Side-chain replacements in a nanobody against a Streptomyces DUF4351 protein

The target is a DUF4351 domain-containing protein from Streptomyces, and the sequence may cover only one domain.

Target sequence: MAVGTYFPGRGTIVEESYLKGKEEGQAVERALSVLRVLDARQIDTTDAVRARITGCTDLDTLERWFSRALTAGEADDLFVDE

Starting nanobody: QVQLQESGGGLVQAGGSLRLSCAASGYTSSIEYTGWYRQAPGKEREFVAAIASYGSTGYADSVKGRFTISRDNAKNTVYLQMNSLKPEDTAVYYCAAFVYSGTYRRYWGQGTQVTVSS

Backbone model:
Amino acid sequence: MAVGTYFPGRGTIVEESYLKGKEEGQAVERALSVLRVLDARQIDTTDAVRARITGCTDLDTLERWFSRALTAGEADDLFVDE
Amino acid sequence: QVQLQESGGGLVQAGGSLRLSCAASGYTSSIEYTGWYRQAPGKEREFVAAIASYGSTGYADSVKGRFTISRDNAKNTVYLQMNSLKPEDTAVYYCAAFVYSGTYRRYWGQGTQVTVSS
Repeated sequence: MAVGTYFPGRGTIVEESYLKGKEEGQAVERALSVLRVLDARQIDTTDAVRARITGCTDLDTLERWFSRALTAGEADDLFVDE
Repeated sequence: QVQLQESGGGLVQAGGSLRLSCAASGYTSSIEYTGWYRQAPGKEREFVAAIASYGSTGYADSVKGRFTISRDNAKNTVYLQMNSLKPEDTAVYYCAAFVYSGTYRRYWGQGTQVTVSS
């Protein structure tokens, strides 16, 4: 282990918990970015739509929704084929 | 406040390439995403591409596979690599930064002309 750098133990429950927490933080940030794009583009969102976006933990899905939000005409456009 | 300066436009033959740059200055840490937009004479400004502060990208269908947006955080600069250019890509290209700090603000550059000849 490099001096001055913390690494959780490889393959342990502590390492797994750390990596999961990091992914969840990224998902929260990306969900907020999707919502902010929609808001900046003045696309209305229902409570159900917002809950669906904020409840998503899959980074690939959130990245896809961000891309769609940039050109969406309405909020449901994010969810085409999903 | 955020200031944006576009560069890299010019005249190119169809099939050619150009790389546009959008240099940002000011309170750049508050930028949520930066986008490229274009406006041809007599037409409305249309979306081309955007990149989020965390790296996600989006493209208009008309440019997918030909244009690539990227960012150099050390230079606070967003790039648009434009390949396989077509005459219909001729336009003034503008970059825009979308900033959130309690409210949304949009900052525009002054634009750079891209002309694609047949």

The site is helical, combining the target's charged R36 and D39 with nonpolar V37, A40, F66 and L70. Numbering is sequential along each chain, rather than by an antibody scheme, and CDR1 to CDR3 are the nanobody's binding loops. Every structure and effect on binding here comes from computation, not experiment. Each round modifies the best design so far and is compared with it.

Round 1. What happens with G58V in CDR2 and Y104A in CDR3?

Prediction: The pair is strongly disfavored by the calculation and is dropped. The binder's G58 grazes target S67 and L70, while its Y104 lies against R36, D39 and A40 and hydrogen-bonds to the R36 backbone. The variant has no reliable placement. Crowding by valine or loss of the ring could be responsible.

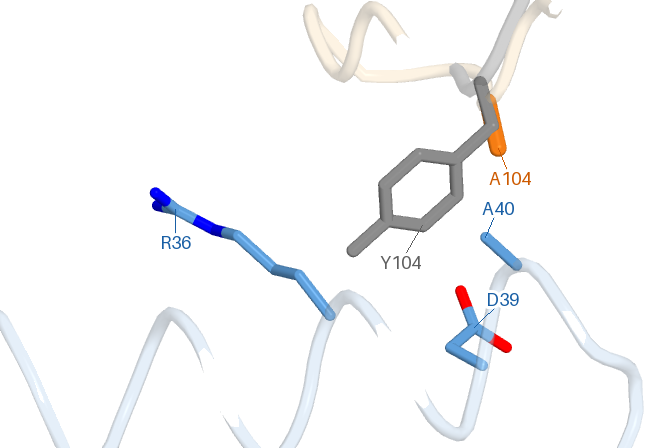
Y104A laid onto the earlier pose near R36, D39 and A40, with the old side chain gray, the new one orange and target residues blue. The close-ups each come from a single predicted structure, whose polar contacts are dashed; the text goes by what most predictions agree on, which may be fewer bonds.

Round 2. How do Y33F in CDR1 and Y104E fare together?

Prediction: They come out behind in the prediction and are set aside. The binder's Y33, which rests on target V37, loses its hydroxyl, and glutamate at 104 brings negative charge near target D39. The resulting pose is uncertain, and neither replacement can be singled out.

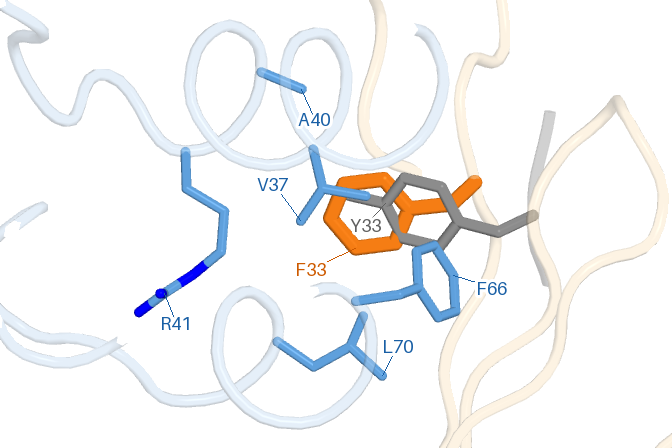
Y33F with target V37, A40, R41, F66 and L70.

Round 3. What does Y104N do alone?

Prediction: It is predicted to be tolerated, with no clear gain, so tyrosine stays. Asparagine touches target A40 but gives up the contacts with R36 and D39, including the backbone hydrogen bond. That bond therefore seems dispensable.

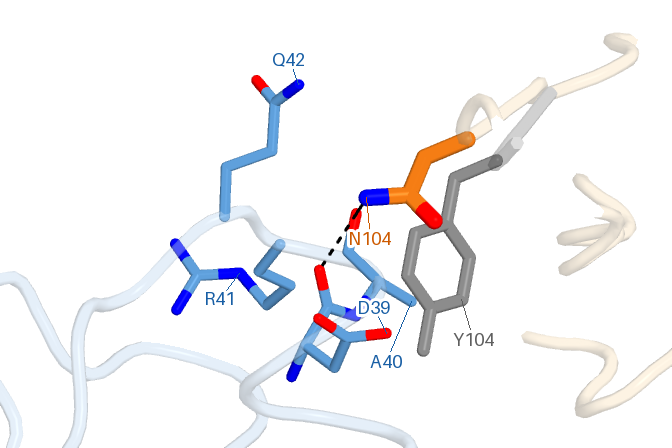
Y104N near target D39, A40, R41 and Q42, with the old binder laid onto the new pose.

Round 4. What follows from S56A in CDR2 with Y100W in CDR3?

Prediction: The pair is expected to enhance affinity greatly, and both are carried forward. Alanine keeps serine's contact with target F66 and adds E63. Tryptophan lies against target R36, whereas Y100 has no consistent partner. Elsewhere, binder E32 and Y54 engage S33, Y33 reaches F66, and Y104 leaves D39. A broad indole suits arginine's long side chain, and a methyl suits an aromatic neighbor, but their contributions cannot be separated.

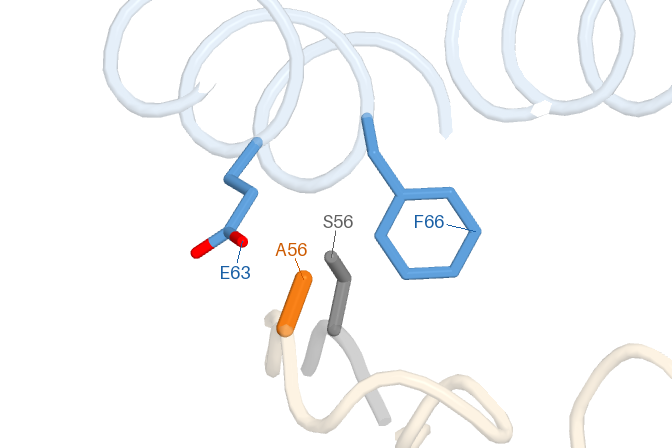
S56A beside target E63 and F66.

Round 5. What is the effect of G58A with R106H in CDR3?

Prediction: The combination is predicted to be very damaging and is discarded. Binder G58 only brushes target S67 and L70, as R106 does A40, yet the variant cannot be docked with confidence. Such light contacts do not explain the loss.

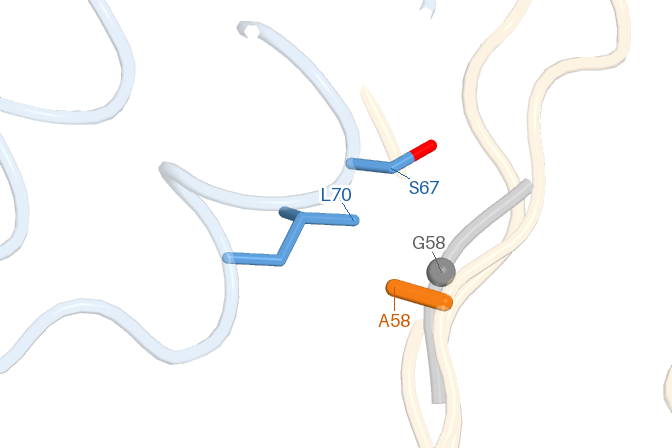
G58A near target S67 and L70.

Round 6. How does A50V in CDR2 compare?

Prediction: It falls far behind in the prediction, so alanine stays. The binder's A50 sits against target L70, and with valine no dependable pose emerges. Both side chains are nonpolar, which suggests too little room for a branched one.

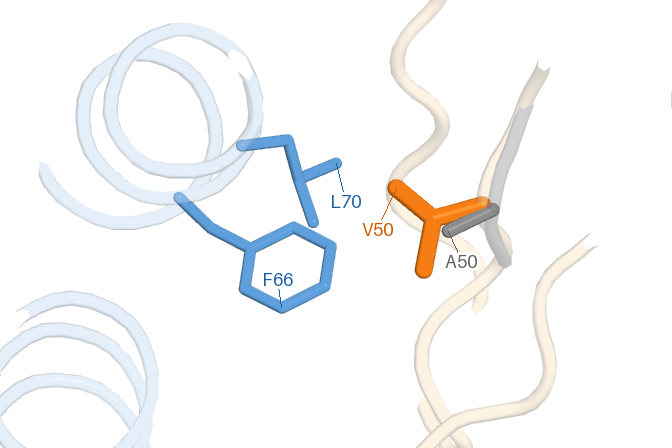
A50V laid onto the earlier pose, with target F66 and L70.

Round 7. What does E32D in CDR1 change?

Prediction: The calculation is essentially indifferent, and glutamate is retained. Aspartate preserves the salt bridge to target R36 but loses the packing and hydrogen bond with S33. The charge pairing appears to matter more than glutamate's extra reach.

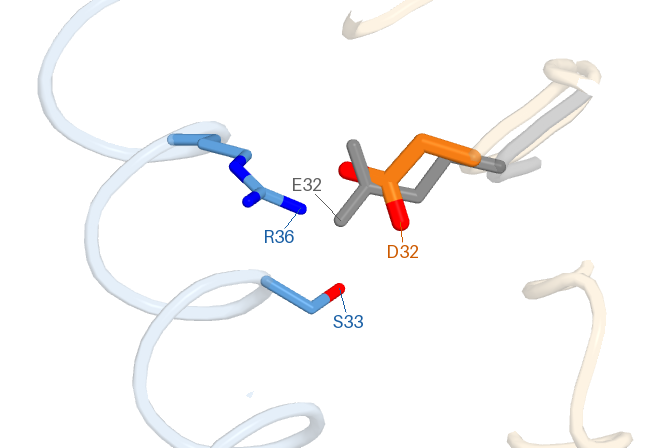
E32D with target S33 and R36.

Round 8. Where does Y104I lead?

Prediction: It is predicted to be advantageous and joins the best design so far. Y104 by now touches only target A40, while isoleucine meets both A40 and R36. Binder E32 also gains packing with R36, Y33 with L70, and F98 with A40, although Y54 loses E63. A compact nonpolar side chain may let the neighboring residues settle closer.

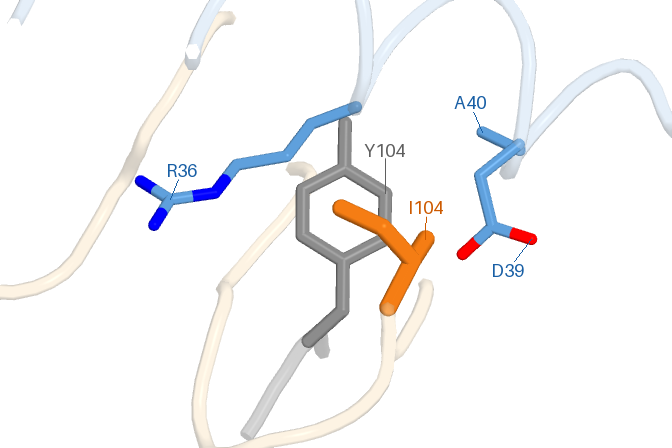
Y104I with target R36, D39 and A40.

Round 9. What happens with R106L?

Prediction: It is predicted to destabilize the complex severely and is rejected. In the best design so far, binder R106 hydrogen-bonds to the backbone of target A40. Leucine's side chain cannot do this, which may be why the pose becomes unreliable.

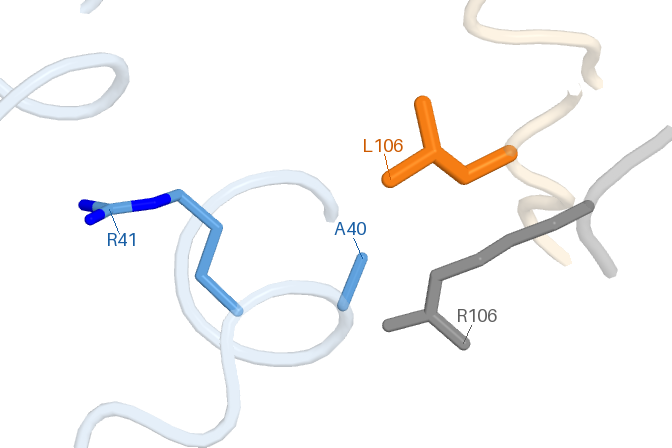
R106L near target A40 and R41.

Round 10. How does Y54L in CDR2 fare?

Prediction: A large reduction in affinity is expected, so tyrosine remains. The binder's Y54 lies against target R30 and S33 and hydrogen-bonds to S33. The leucine variant lacks a trustworthy pose, perhaps because it offers neither a flat ring nor a hydroxyl.

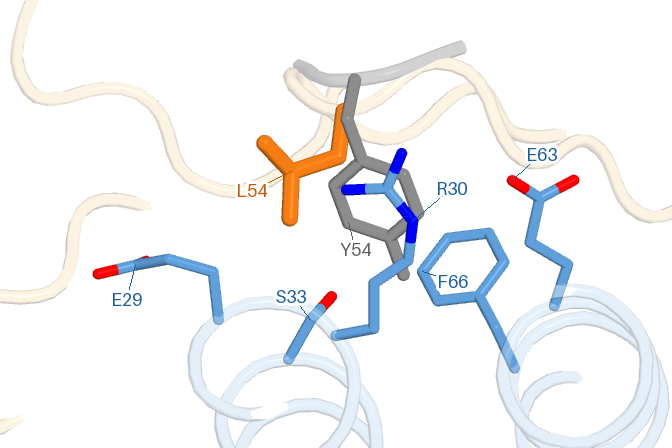
Y54L laid onto the earlier pose, with target E29, R30, S33, E63 and F66.

Round 11. What about R106M?

Prediction: The calculation strongly disfavors it, and arginine is kept. Methionine is long and flexible but cannot reproduce arginine's hydrogen bond to the target's A40 backbone, and no convincing pose results. Together with leucine, this suggests that the charged, hydrogen-donating tip matters.

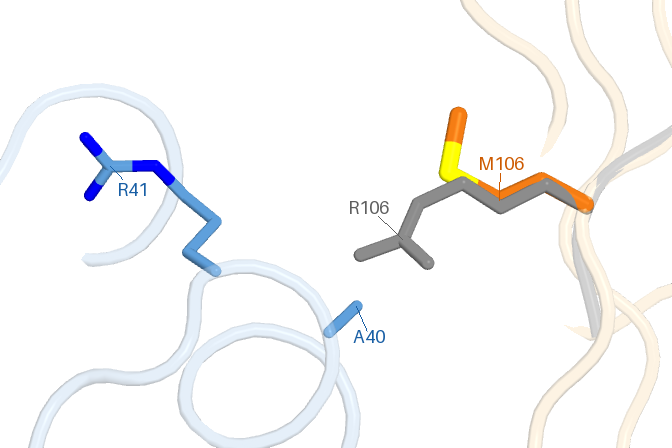
R106M laid onto the earlier pose, near target A40 and R41.

Round 12. What comes of combining E32D with I104V?

Prediction: The pair is predicted to be tolerated, without improvement, and is not adopted. Aspartate keeps the salt bridge to target R36 but stops packing against S33 and R36. Valine holds A40 and loses R36. Binder Y33 also leaves L70, and F98 leaves A40, so these finer contacts appear individually inessential.

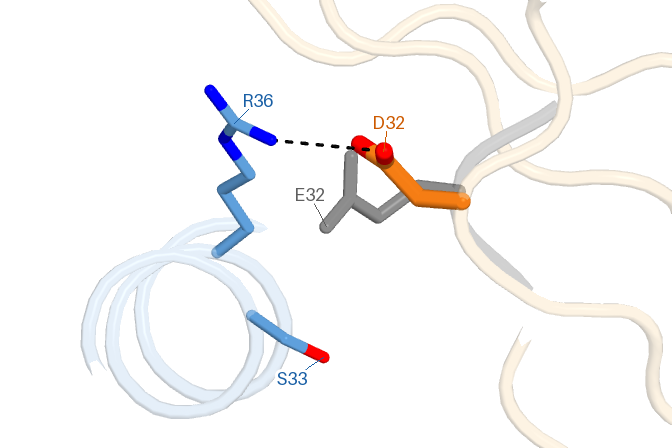
E32D beside target S33 and R36.

Round 13. How do Y33D and Y54L perform together?

Prediction: They are predicted to be highly damaging, and both tyrosines stay. Binder Y33 covers target V37, F66 and L70, a nonpolar patch that should suit aspartate poorly, and Y54 contacts R30 and S33. The variant's placement is uncertain. Since Y54L alone already falls far behind, the cost of Y33D is unknown.

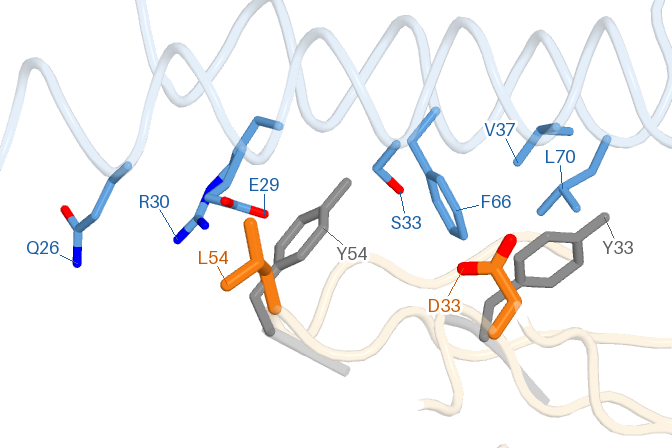
Y33D and Y54L laid onto the earlier pose, with target residues including R30, S33, V37, F66 and L70.

Round 14. What do A56K and T57Q in CDR2 do?

Prediction: Expected affinity is about unchanged, and neither is carried forward. Lysine touches target E63 and F66, as alanine does, with no salt bridge appearing. Glutamine keeps threonine's backbone hydrogen bond to S67, plausibly because it needs no particular side chain. Binder Y54 gains E63 but loses its packing and hydrogen bond with S33.

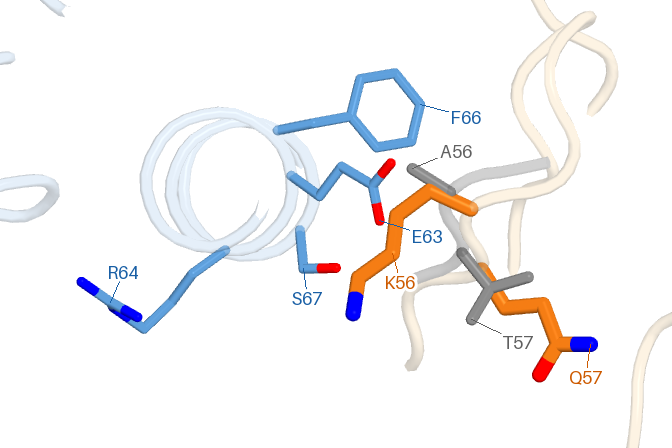
A56K and T57Q with target E63, R64, F66 and S67.

Round 15. What results from Y33L with A52V in CDR2?

Prediction: This pair comes out far behind in the prediction and is dropped. Binder Y33 spans target V37, F66 and L70, and A52 sits against F66. The variant has no well-defined pose. Leucine may cover too little, valine may crowd F66, or both.

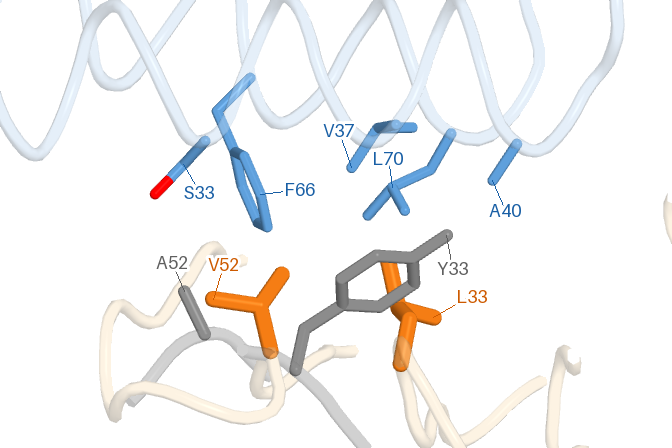
Y33L and A52V with target S33, V37, A40, F66 and L70.

Round 16. What is the effect of E32P?

Prediction: It is expected to reduce affinity sharply, so glutamate stays. Binder E32 contacts target S33 and forms the salt bridge to R36, whereas the proline variant cannot be placed reliably. Because aspartate is tolerated, lost charge is a plausible cause, though proline may also distort the loop.

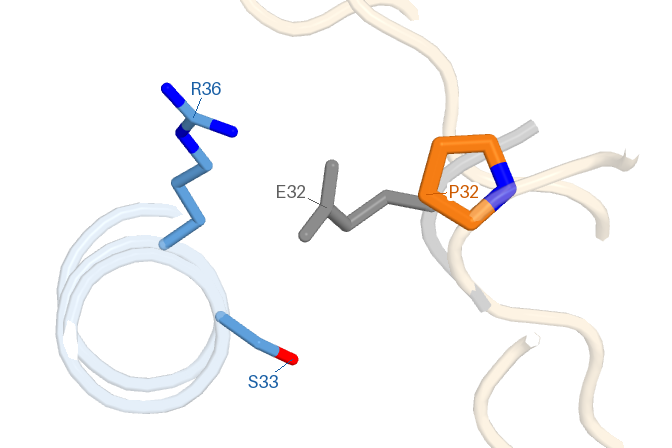
E32P laid onto the earlier pose, with target S33 and R36.

The best design overall carries S56A, Y100W and Y104I. It comes out far ahead of the start in the prediction, with a confidently modelled interface.

Final nanobody: QVQLQESGGGLVQAGGSLRLSCAASGYTSSIEYTGWYRQAPGKEREFVAAIASYGATGYADSVKGRFTISRDNAKNTVYLQMNSLKPEDTAVYYCAAFVWSGTIRRYWGQGTQVTVSS

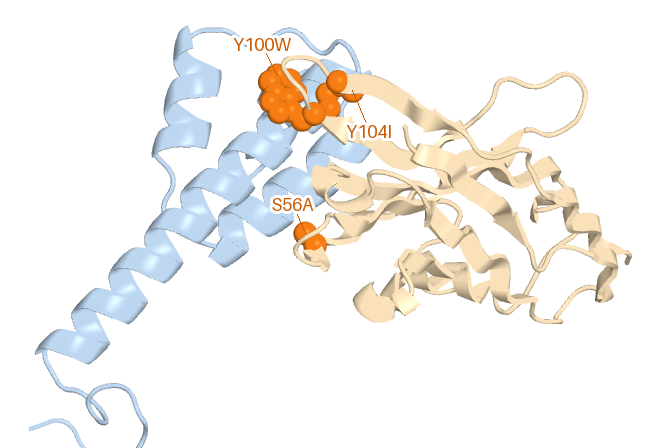
The whole final complex, with the target pale blue, the binder pale orange and side chains that differ from the start as orange spheres.

Around target R36 and A40, the predictions favor an acidic residue at binder position 32, a compact nonpolar side chain such as isoleucine at 104, and arginine at 106 to reach the A40 backbone. Tryptophan at 100 also covers R36, though its benefit is seen only together with S56A.

Over target V37, F66 and L70, they favor keeping binder Y33 and framework F47, with small alanines at 50 and 52, while Y54 serves R30 and S33. Of these, only positions 50 and 54 are tested alone. Binder positions 56 and 57 appear to accept longer side chains.

The predictions argue against proline at 32, valine at 50, leucine at 54 and nonpolar replacements at 106. Enlarging G58 also looks risky, although that evidence comes only from paired replacements.